Notebook on a minibinder for the plasmid replication protein RepC

The surface covered by this binder is a patch of the Rhizobium protein RepC, which helps start plasmid replication. The patch is built from several helices and the loops beside them, greasy in the middle and more polar toward its edges. The chain studied may be only one domain of the protein.

Target sequence: MSPGVKPSKPDKPKVEPLKAFSIGVMLKACQQLADYGPGGAVGSWRDLMSAAVVVRSMLGISPSAYQDACEVMGPENAAVAVGCILERANLINSPGVYLRDLTRRAERDQFSLGPVIMALLRNNGGRLLQVV

Starting binder, 74 residues: MSKKKKKKLKKKYSKNFRKYLKENYGIDVDDDDDDDDDDDVVSKIKKAKNPEVKAEAMRHLLAFLKFLDRIFSN

The predicted pose of the binder on its target:
């Protein structure tokens, strides 16, 4: 297929859960990701994407799987997806396979980060409310 | 997840982390004899010459150890 062609069309996909969430909210959902930012912090989307590159290596996610995710859902969404996988790693046997599955779902417009982010925000807050 | 599966997964992530250190910072933690000694990783990071590399690798090690504790603590 044509290299260099942007896959996304304006107006159609629901890829903008990021519009409803600030970077601060994203970091509350993906708390572990911040530790891998430059200087041990994430203060920008660029820092978040840098942290995601480190984390994908540690999770064993191949560079090609991550690049495909970036092309399909955008680099910000891909970085957040890696952060979500990091938070749920005890539930995910193969992070690379999982990310490829998310990428395929996003291609078919069958995946949105919003519900995942909301679930993580509840879980991280729910630890204060006893998880019983 | 069984205790045996948890141990295998922990070894996998530890191997990935060591590979990351070698490929990105040139820090070689080649320990085939005993792969459950975190002190060796710390000592190898402390020997790095570049202070920015040393500090960042140590921060990443601490974050990684927290990650392991979080997902394998039960």
């Amino acid at each position: 297929m044509s290299p260099g062609v942007k896959p996304s069309k304006p107006d159609k996909p629901k890829v903008e859960p990021l519009k409803a969430f600030s970077i601060g909210v994203m970091l509350k959902a993906c708390q572990q990701l911040a530790d891998y930012g430059p200087g041990g912090a994430v203060g920008s989307w660029r820092d978040l994407m840098s942290a995601a590159v480190v984390v994908r290596s540690m999770l064993g996610i191949s560079p090609s799987a991550y690049q495909d995710a970036c092309e399909v859902m955008g680099p910000e969404n891909a970085a957040v997806a890696v952060g979500c996988i990091l938070e749920r790693a005890n539930l995910i046997n193969s992070p690379g396979v999982y990310l490829r599955d998310l990428t395929r779902r996003a291609e078919r417009d069958q995946f949105s980060l919003g519900p995942v982010i909301m679930a993580l925000l509840r879980n991280n807050g729910g630890r204060l409310l006893q998880v019983v | 997840m069984s205790k045996k599966k948890k141990k295998k997964l922990k070894k996998k992530y530890s191997k990935n982390f060591r590979k990351y250190l070698k490929e990105n910072y040139g820090i070689d933690v080649d320990d085939d004899d005993d792969d459950d000694d975190d002190d060796d990783v710390v000592s190898k990071i402390k020997k790095a010459k570049n202070p920015e590399v040393k500090a960042e690798a140590m921060r990443h090690l601490l974050a990684f150890l927290k990650f392991l504790d979080r997902i394998f603590s039960n």

Every structure and every verdict on binding below came from computation; nothing was measured at the bench.

The greasy middle of the target patch was formed by V53, V54, M58, L59, L86 and A89. Around it lay Q32, D35, Y36 and E87, the glycine-rich loop G37 to G40, and a far edge at N90, N93 and P95. The starting binder met this surface with two helices. From helix 1, Y13, N16, F17 and Y20 reached M58, L59 and V54. From helix 3, H60, A63 and F64 covered Y36 and its surroundings, K66 paired its positive charge with D35, F67 lay against L86 and A89, and R70 paired with E87. I71 touched A89 and N90. This binder was the first reference. A mutant replaced it only if it was predicted to bind better; otherwise its mutations were dropped.

Carrying M1L, the binder was probably no different from the reference. M1 sits in the loop at the start of the binder chain, where it only grazed the target's N90. The leucine settled more fully against N90. Both side chains are greasy and similar in size, and N90 is polar, so the closer contact may have been worth little.

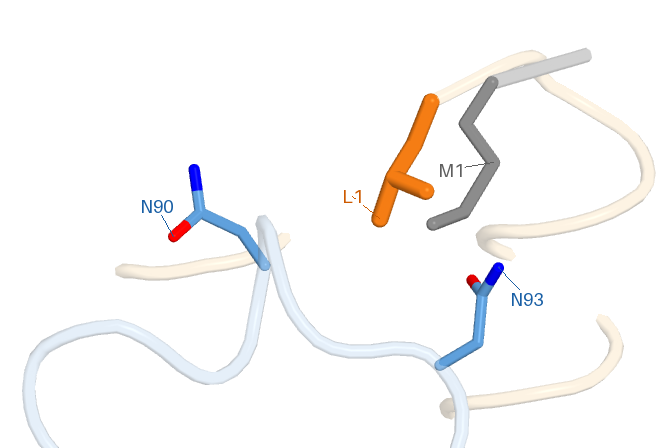
M1L in the starting binder, near target residues N90 and N93, with the old side chain gray, the new one orange and the target's residues blue. Here and below, any dashes link polar atoms that lie close in one sampled model; the text follows the consensus of the predictions, so the two can differ.

N16F came next, and it seemed not to matter for predicted binding. N16, on helix 1, had hydrogen-bonded through its side chain to the backbone of the target's M58 while also touching that residue. Phenylalanine gave up the bond but covered M58, L59 and G60. Elsewhere, the binder's K12 gained a hydrogen bond to the backbone of N93, and Y13 reached P95. Greasy contact probably made up for the lost polar one.

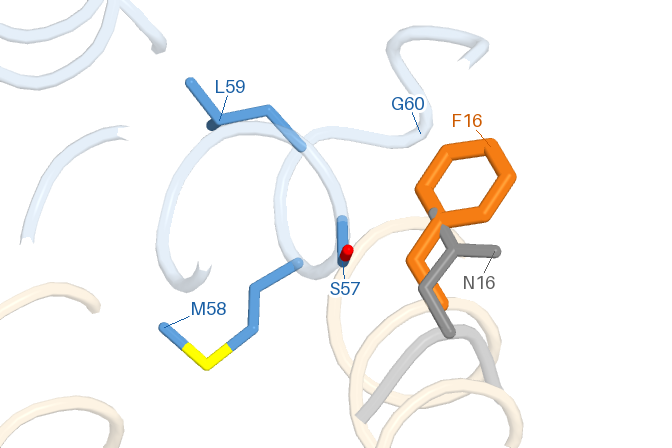
N16F on helix 1, beside target residues S57, M58, L59 and G60.

With M1L/N50D introduced together, what the prediction showed was steady binding. The leucine at position 1 touched N90 only lightly, much as the methionine had. N50, in a loop of the binder, had no lasting contact with the target, and neither did the aspartate that replaced it. A position that far from the surface probably has little direct say in binding.

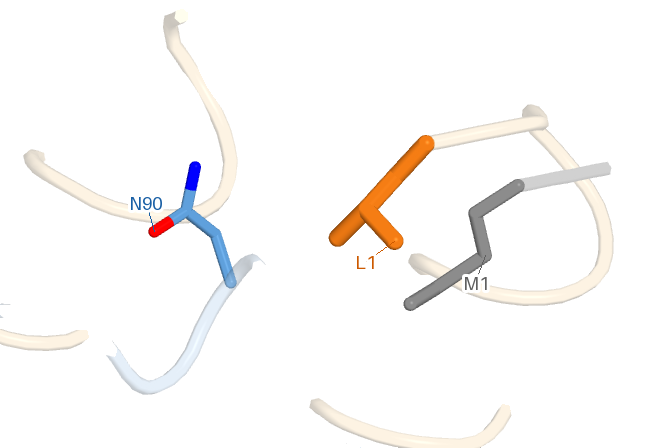
M1L from the M1L/N50D mutant, near target residue N90.

N16D/R70M, and its consequence for predicted complex formation with the target: a large loss. In the reference, N16 bonded to the backbone of M58, while R70, on helix 3, lay along Q32 and E87 and formed a salt bridge with E87. The mutant gave no dependable model of the complex, so its new contacts could not be read. Methionine cannot replace the arginine's charge opposite E87, which may have contributed, but the two mutations were not separated.

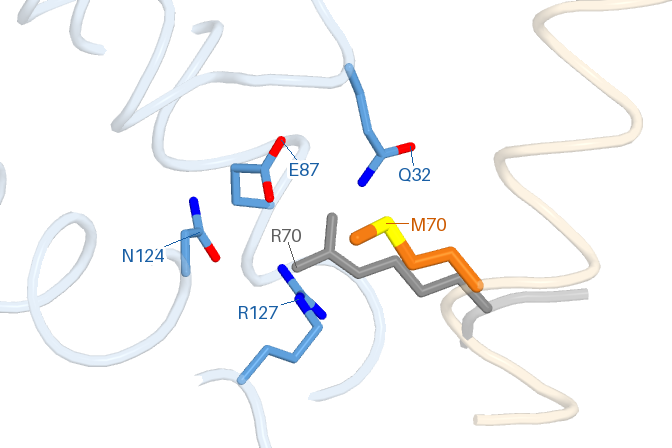
R70M from the N16D/R70M mutant, with target residues Q32, E87, N124 and R127.

With N16Q/R59I, the predicted hold of the binder on the target was unchanged. Glutamine at 16 still hydrogen-bonded through its side chain to the target backbone, now at both M58 and L59. R59, on helix 3, had rested against G39, and isoleucine did the same. Glutamine carries the same amide group as asparagine, which probably explains why the polar link survived.

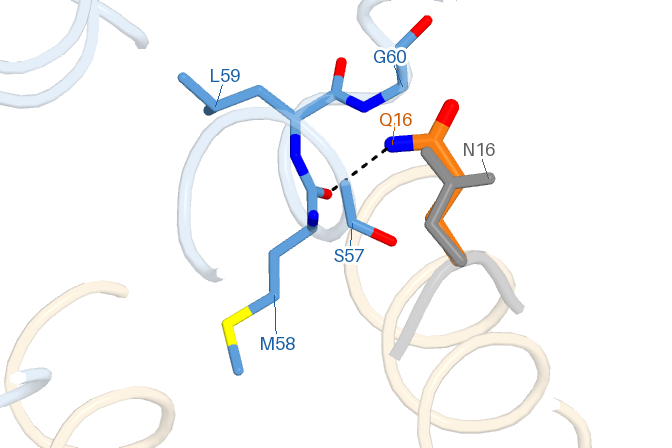
N16Q from the N16Q/R59I mutant, with target residues S57, M58, L59 and G60.

On the matter of R59S, predicted binding was unaffected. The small serine lost the arginine's contact with G39 and came only loosely near D35 and G40. The arginine had made no salt bridge here, so there was probably little to lose. Together with the isoleucine mutant, this suggested that position 59 was forgiving in the starting binder.

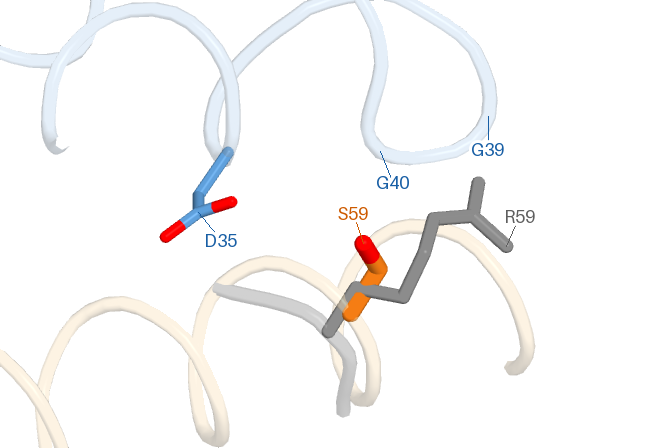
R59S on helix 3, near target residues D35, G39 and G40.

Carrying F67V/R70F, the binder was probably a much weaker one than the reference. F67, in the middle of helix 3, had covered L86 and A89, and R70 had its salt bridge with E87. Again the model of the complex was too uncertain for contacts to be read. Valine is smaller than phenylalanine and the new phenylalanine at 70 has no charge, so either change could have hurt; the pair does not say which.

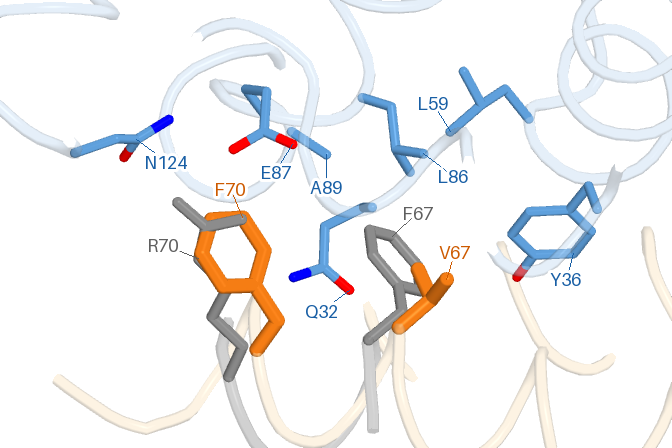
F67V and R70F on helix 3, with target residues Q32, Y36, L59, L86, E87, A89 and N124.

F64S/I71Y seemed to help predicted binding, and by a large margin, so it became the new reference. Both positions are on helix 3. Serine at 64 gave up the phenylalanine's contact with M58 but kept the hydrogen bond from its own backbone to Y36. Tyrosine at 71 stayed against A89 and N90, as the isoleucine had, and its side chain added hydrogen bonds to Q32 and to the backbone of E87. Elsewhere, K5 reached N93, Y13 reached M58, and the side chain of E56 bonded to the backbone of G39. Tyrosine's mix of ring and hydroxyl probably suits this half-greasy, half-polar spot, though the pair alone could not divide the credit.

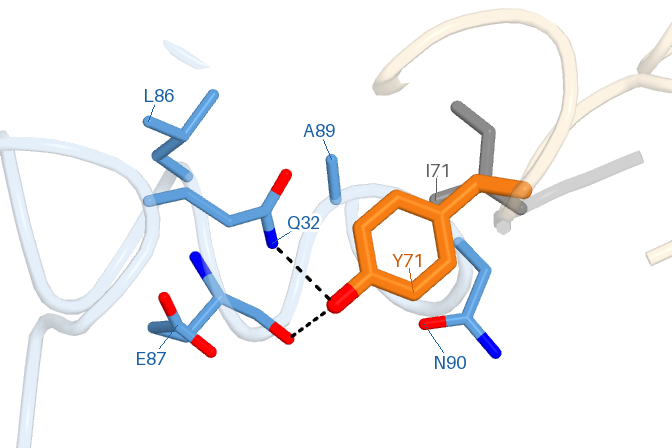
I71Y from the F64S/I71Y mutant, with target residues Q32, L86, E87, A89 and N90.

When M1L was introduced into this new reference, what the prediction showed was much looser binding. The methionine now lay against N90, and the leucine did too. The same mutation had made no difference in the starting binder. The contacts do not explain the drop; all that can be said is that the effect of position 1 depended on the rest of the binder.

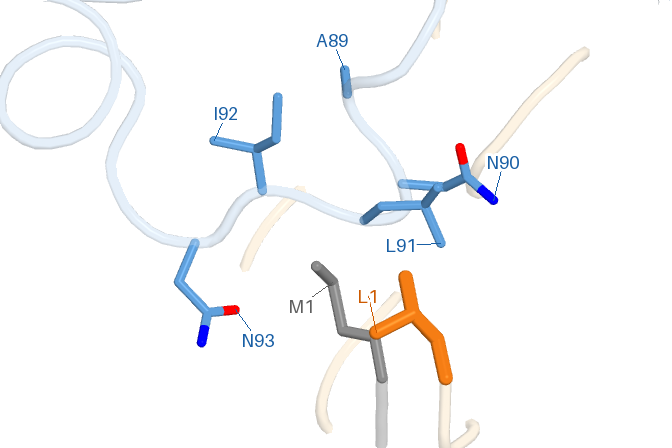
M1L in the binder carrying S64 and Y71, with target residues A89, N90, L91, I92 and N93.

M1L/S64F, and its consequence for predicted complex formation with the target: a loss. Leucine at 1 still touched N90. Phenylalanine at 64 regained M58 and kept its backbone hydrogen bond to Y36, but Y13 and F67 both lost their contact with M58, and K5 left N93. The bulky ring may have taken space on M58 that the other two aromatics had been using.

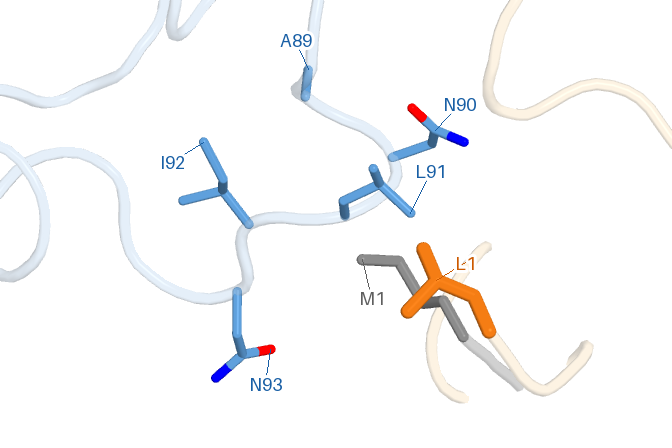
M1L from the M1L/S64F mutant, with target residues A89, N90, L91, I92 and N93.

With S64F/F72L, the predicted hold of the binder on the target loosened greatly. Phenylalanine at 64 covered M58 again, but this time the backbone hydrogen bond to Y36 was gone. F72, near the end of helix 3, had rested on A89, and the leucine there had no steady contact with the target. K5 lost N93, and E56 lost its bond to G39. Leucine lacks the broad, flat ring that had covered A89, a possible part of the cause, but the two mutations came together.

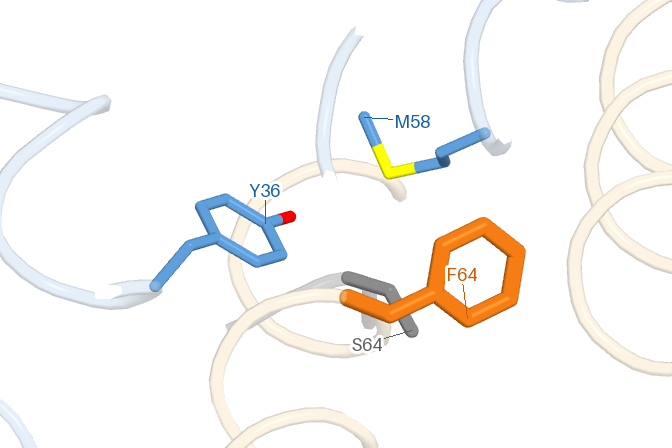
S64F from the S64F/F72L mutant, with target residues Y36 and M58.

On the matter of Y71L, predicted binding suffered badly. Leucine still lay against A89 and N90, but it has no polar group, and the hydrogen bonds to Q32 and to the backbone of E87 disappeared. K5, Y13 and F67 also lost their contacts with N93, M58 and L59. As this was a single mutation, it gave clearer evidence that the tyrosine mattered, probably through its hydroxyl.

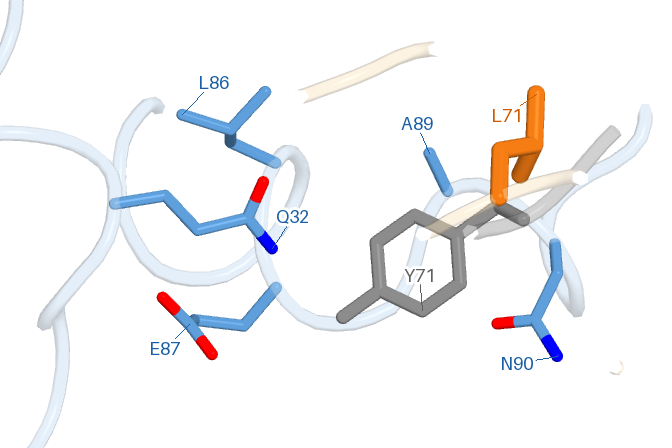
Y71L on helix 3, with target residues Q32, L86, E87, A89 and N90.

Carrying F72R, the binder was probably weaker than the reference. The arginine lost the phenylalanine's contact with A89, and the whole binder shifted on the target. K5 and L9 moved onto N90 and K12 bonded to the backbone of N93, while Y20 left V54 and E56 lost its bond to G39. A charged side chain is probably a poor stand-in for an aromatic ring beside a small greasy residue such as A89.

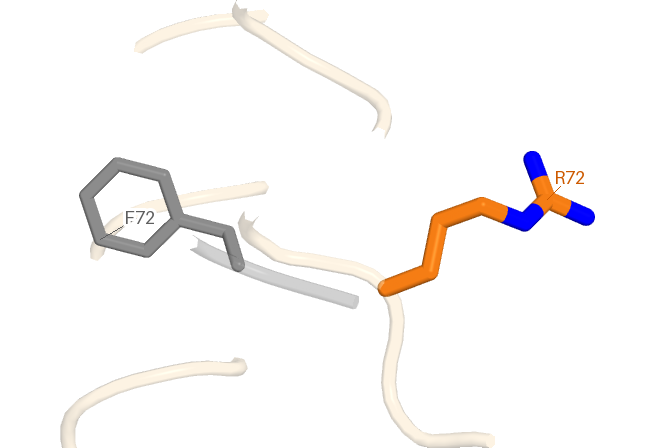
F72R near the end of helix 3, with the old binder laid onto the new pose and no target residue close enough to be drawn.

S64F, now tried alone, seemed to hurt predicted binding. The phenylalanine touched M58 and kept its backbone bond to Y36, yet Y13 lost M58, F67 lost L59, and A63 lost a backbone hydrogen bond to Y36. The large ring probably gained one contact at the expense of its neighbors. This also suggested that the small serine was of use in its own right in the binder carrying Y71.

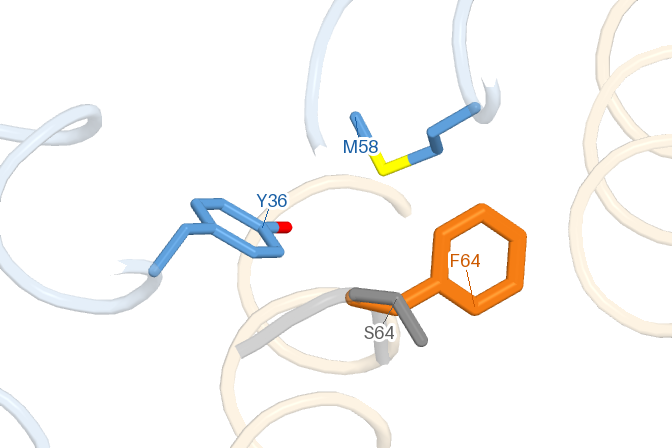
S64F on helix 3, with target residues Y36 and M58.

With K44E introduced, what the prediction showed was steady binding. K44 is on helix 2, away from the target, and neither the lysine nor the glutamate had a steady contact there. Reversing the charge probably mattered little at that distance. Y13 did lose its contact with M58, so that loss by itself need not mean weaker predicted binding.

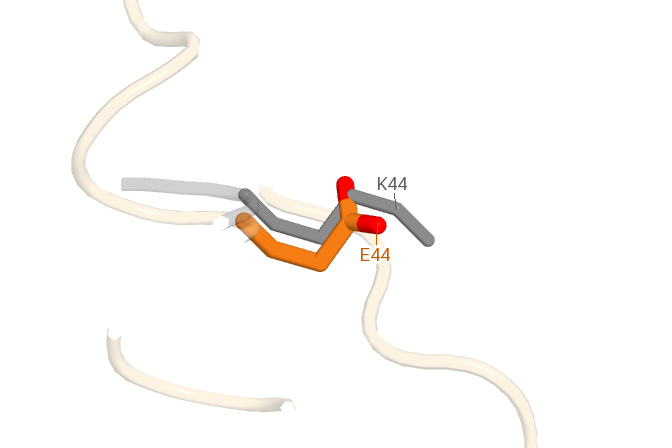
K44E on helix 2, with no target residue close enough to be drawn.

E56L/A63I, and its consequence for predicted complex formation with the target: a large loss. Both residues are on helix 3. The side chain of E56 had bonded to the backbone of G39, and A63 had nestled against D35 and Y36 with a backbone hydrogen bond to Y36. No trustworthy model of the mutant complex emerged. Leucine cannot make the glutamate's polar bond, and isoleucine is bulkier than alanine, so either may have done the harm.

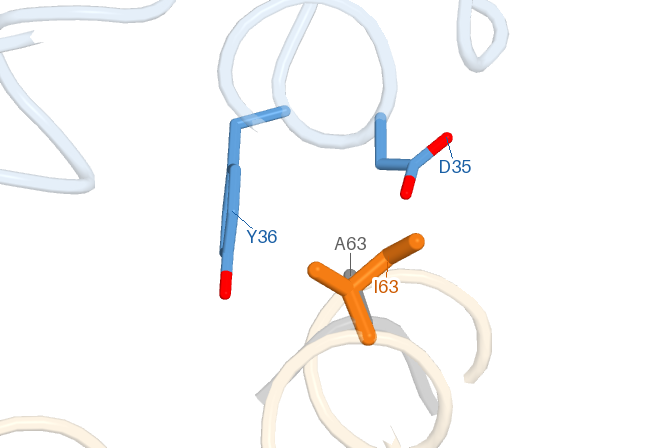
A63I from the E56L/A63I mutant, laid onto the earlier design's pose, with target residues D35 and Y36.

With Y20F, the predicted hold of the binder on the target loosened greatly. Y20, on helix 1, had lain against V54 and S57, and the phenylalanine touched the same two residues. Only a hydroxyl had been removed, and it had no recorded hydrogen bond to the target. Y13 lost M58 and F67 lost L59, but these changes do not clearly account for so large a drop.

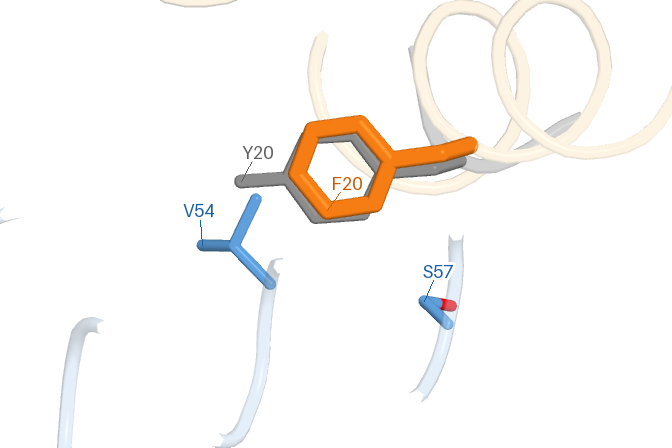
Y20F on helix 1, with target residues V54 and S57.

On the matter of H60L, predicted binding improved, and this mutant became the reference. H60, on helix 3, had touched Y36 and V54 and hydrogen-bonded through its side chain to the backbone of Y36. Leucine kept only the contact with Y36, and the backbone bond from S64 to Y36 was also lost. Counting bonds would have pointed the other way. A greasy side chain may simply suit the ring of Y36 better than a polar one, but the contacts leave that uncertain.

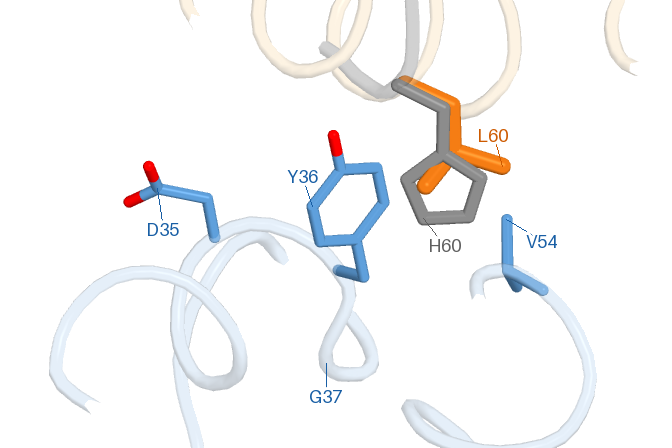
H60L on helix 3, with target residues D35, Y36, G37 and V54.

Carrying M1L, the binder was probably weaker than this newest reference. The methionine had rested against N90 and L91; the leucine touched both and N93 as well. An extra contact therefore came with a worse prediction, and the contacts do not explain why. Methionine's longer, more flexible chain may fit better here, but that is only a guess.

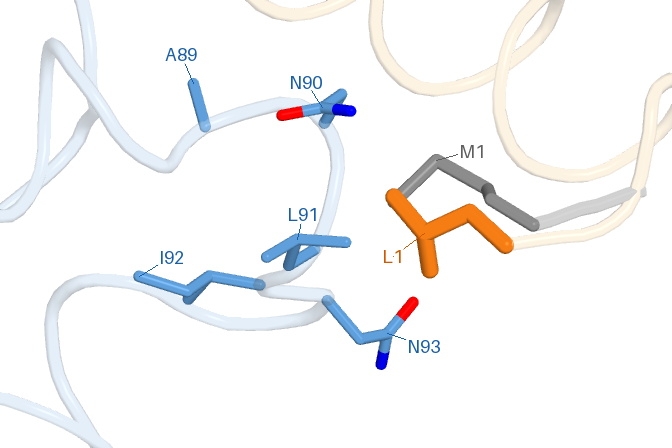
M1L in the binder carrying L60, S64 and Y71, with target residues A89, N90, L91, I92 and N93.

The best design was therefore the one carrying F64S, I71Y and H60L together, and it was predicted to bind far better than the starting binder.

Best binder: MSKKKKKKLKKKYSKNFRKYLKENYGIDVDDDDDDDDDDDVVSKIKKAKNPEVKAEAMRLLLASLKFLDRYFSN

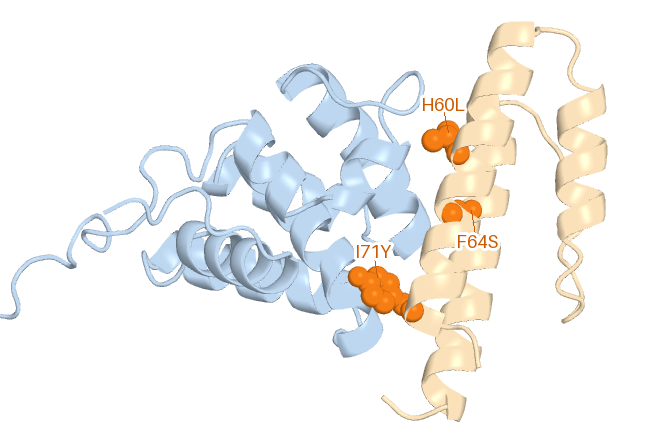
The whole complex of the best design, with the target pale blue, the binder pale orange, and the side chains that differ from the starting binder shown as orange spheres.

What the predictions favor against this target is a broad greasy contact from two helices, with polar bonds placed around it. On helix 1, Y13, F17 and Y20 covered M58, L59, V54 and S57. Keeping tyrosine at 20 was strongly favored over phenylalanine, for reasons the contacts do not show. Position 16 accepted asparagine, phenylalanine or, alongside R59I, glutamine in the starting binder; aspartate was seen only in a pair that did badly.

Helix 3 carried the changes that mattered most. Position 71 favored tyrosine, which rested on A89 and N90 while bonding to Q32 and the backbone of E87; leucine kept the first part and lost the second. Position 72 favored phenylalanine against A89: arginine was worse, and leucine did badly in a pair. Position 64 favored a small serine over phenylalanine once Y71 was present, leaving M58 to Y13 and F67. Position 60 favored leucine over histidine beside Y36.

Some advice has to stay tentative. Replacing R70 always came with a second mutation and a large predicted loss, so keeping its positive charge near E87 is prudent rather than proven. The same caution covers F67, E56 and A63, each changed only within a failing pair. K66, facing D35, and F17, on M58, were never tested. Methionine at position 1 was favored in the improved binders, though not in the starting one.

The things to avoid, then, are charge in place of the ring at 72, a bulky ring at 64, and a purely greasy side chain at 71. Positions 59 and 44 looked tolerant when changed, as did 50 when changed with M1L, so they are less likely to repay effort. An added contact did not guarantee a better prediction, nor a lost one a worse prediction, so each contact is best judged together with its neighbors.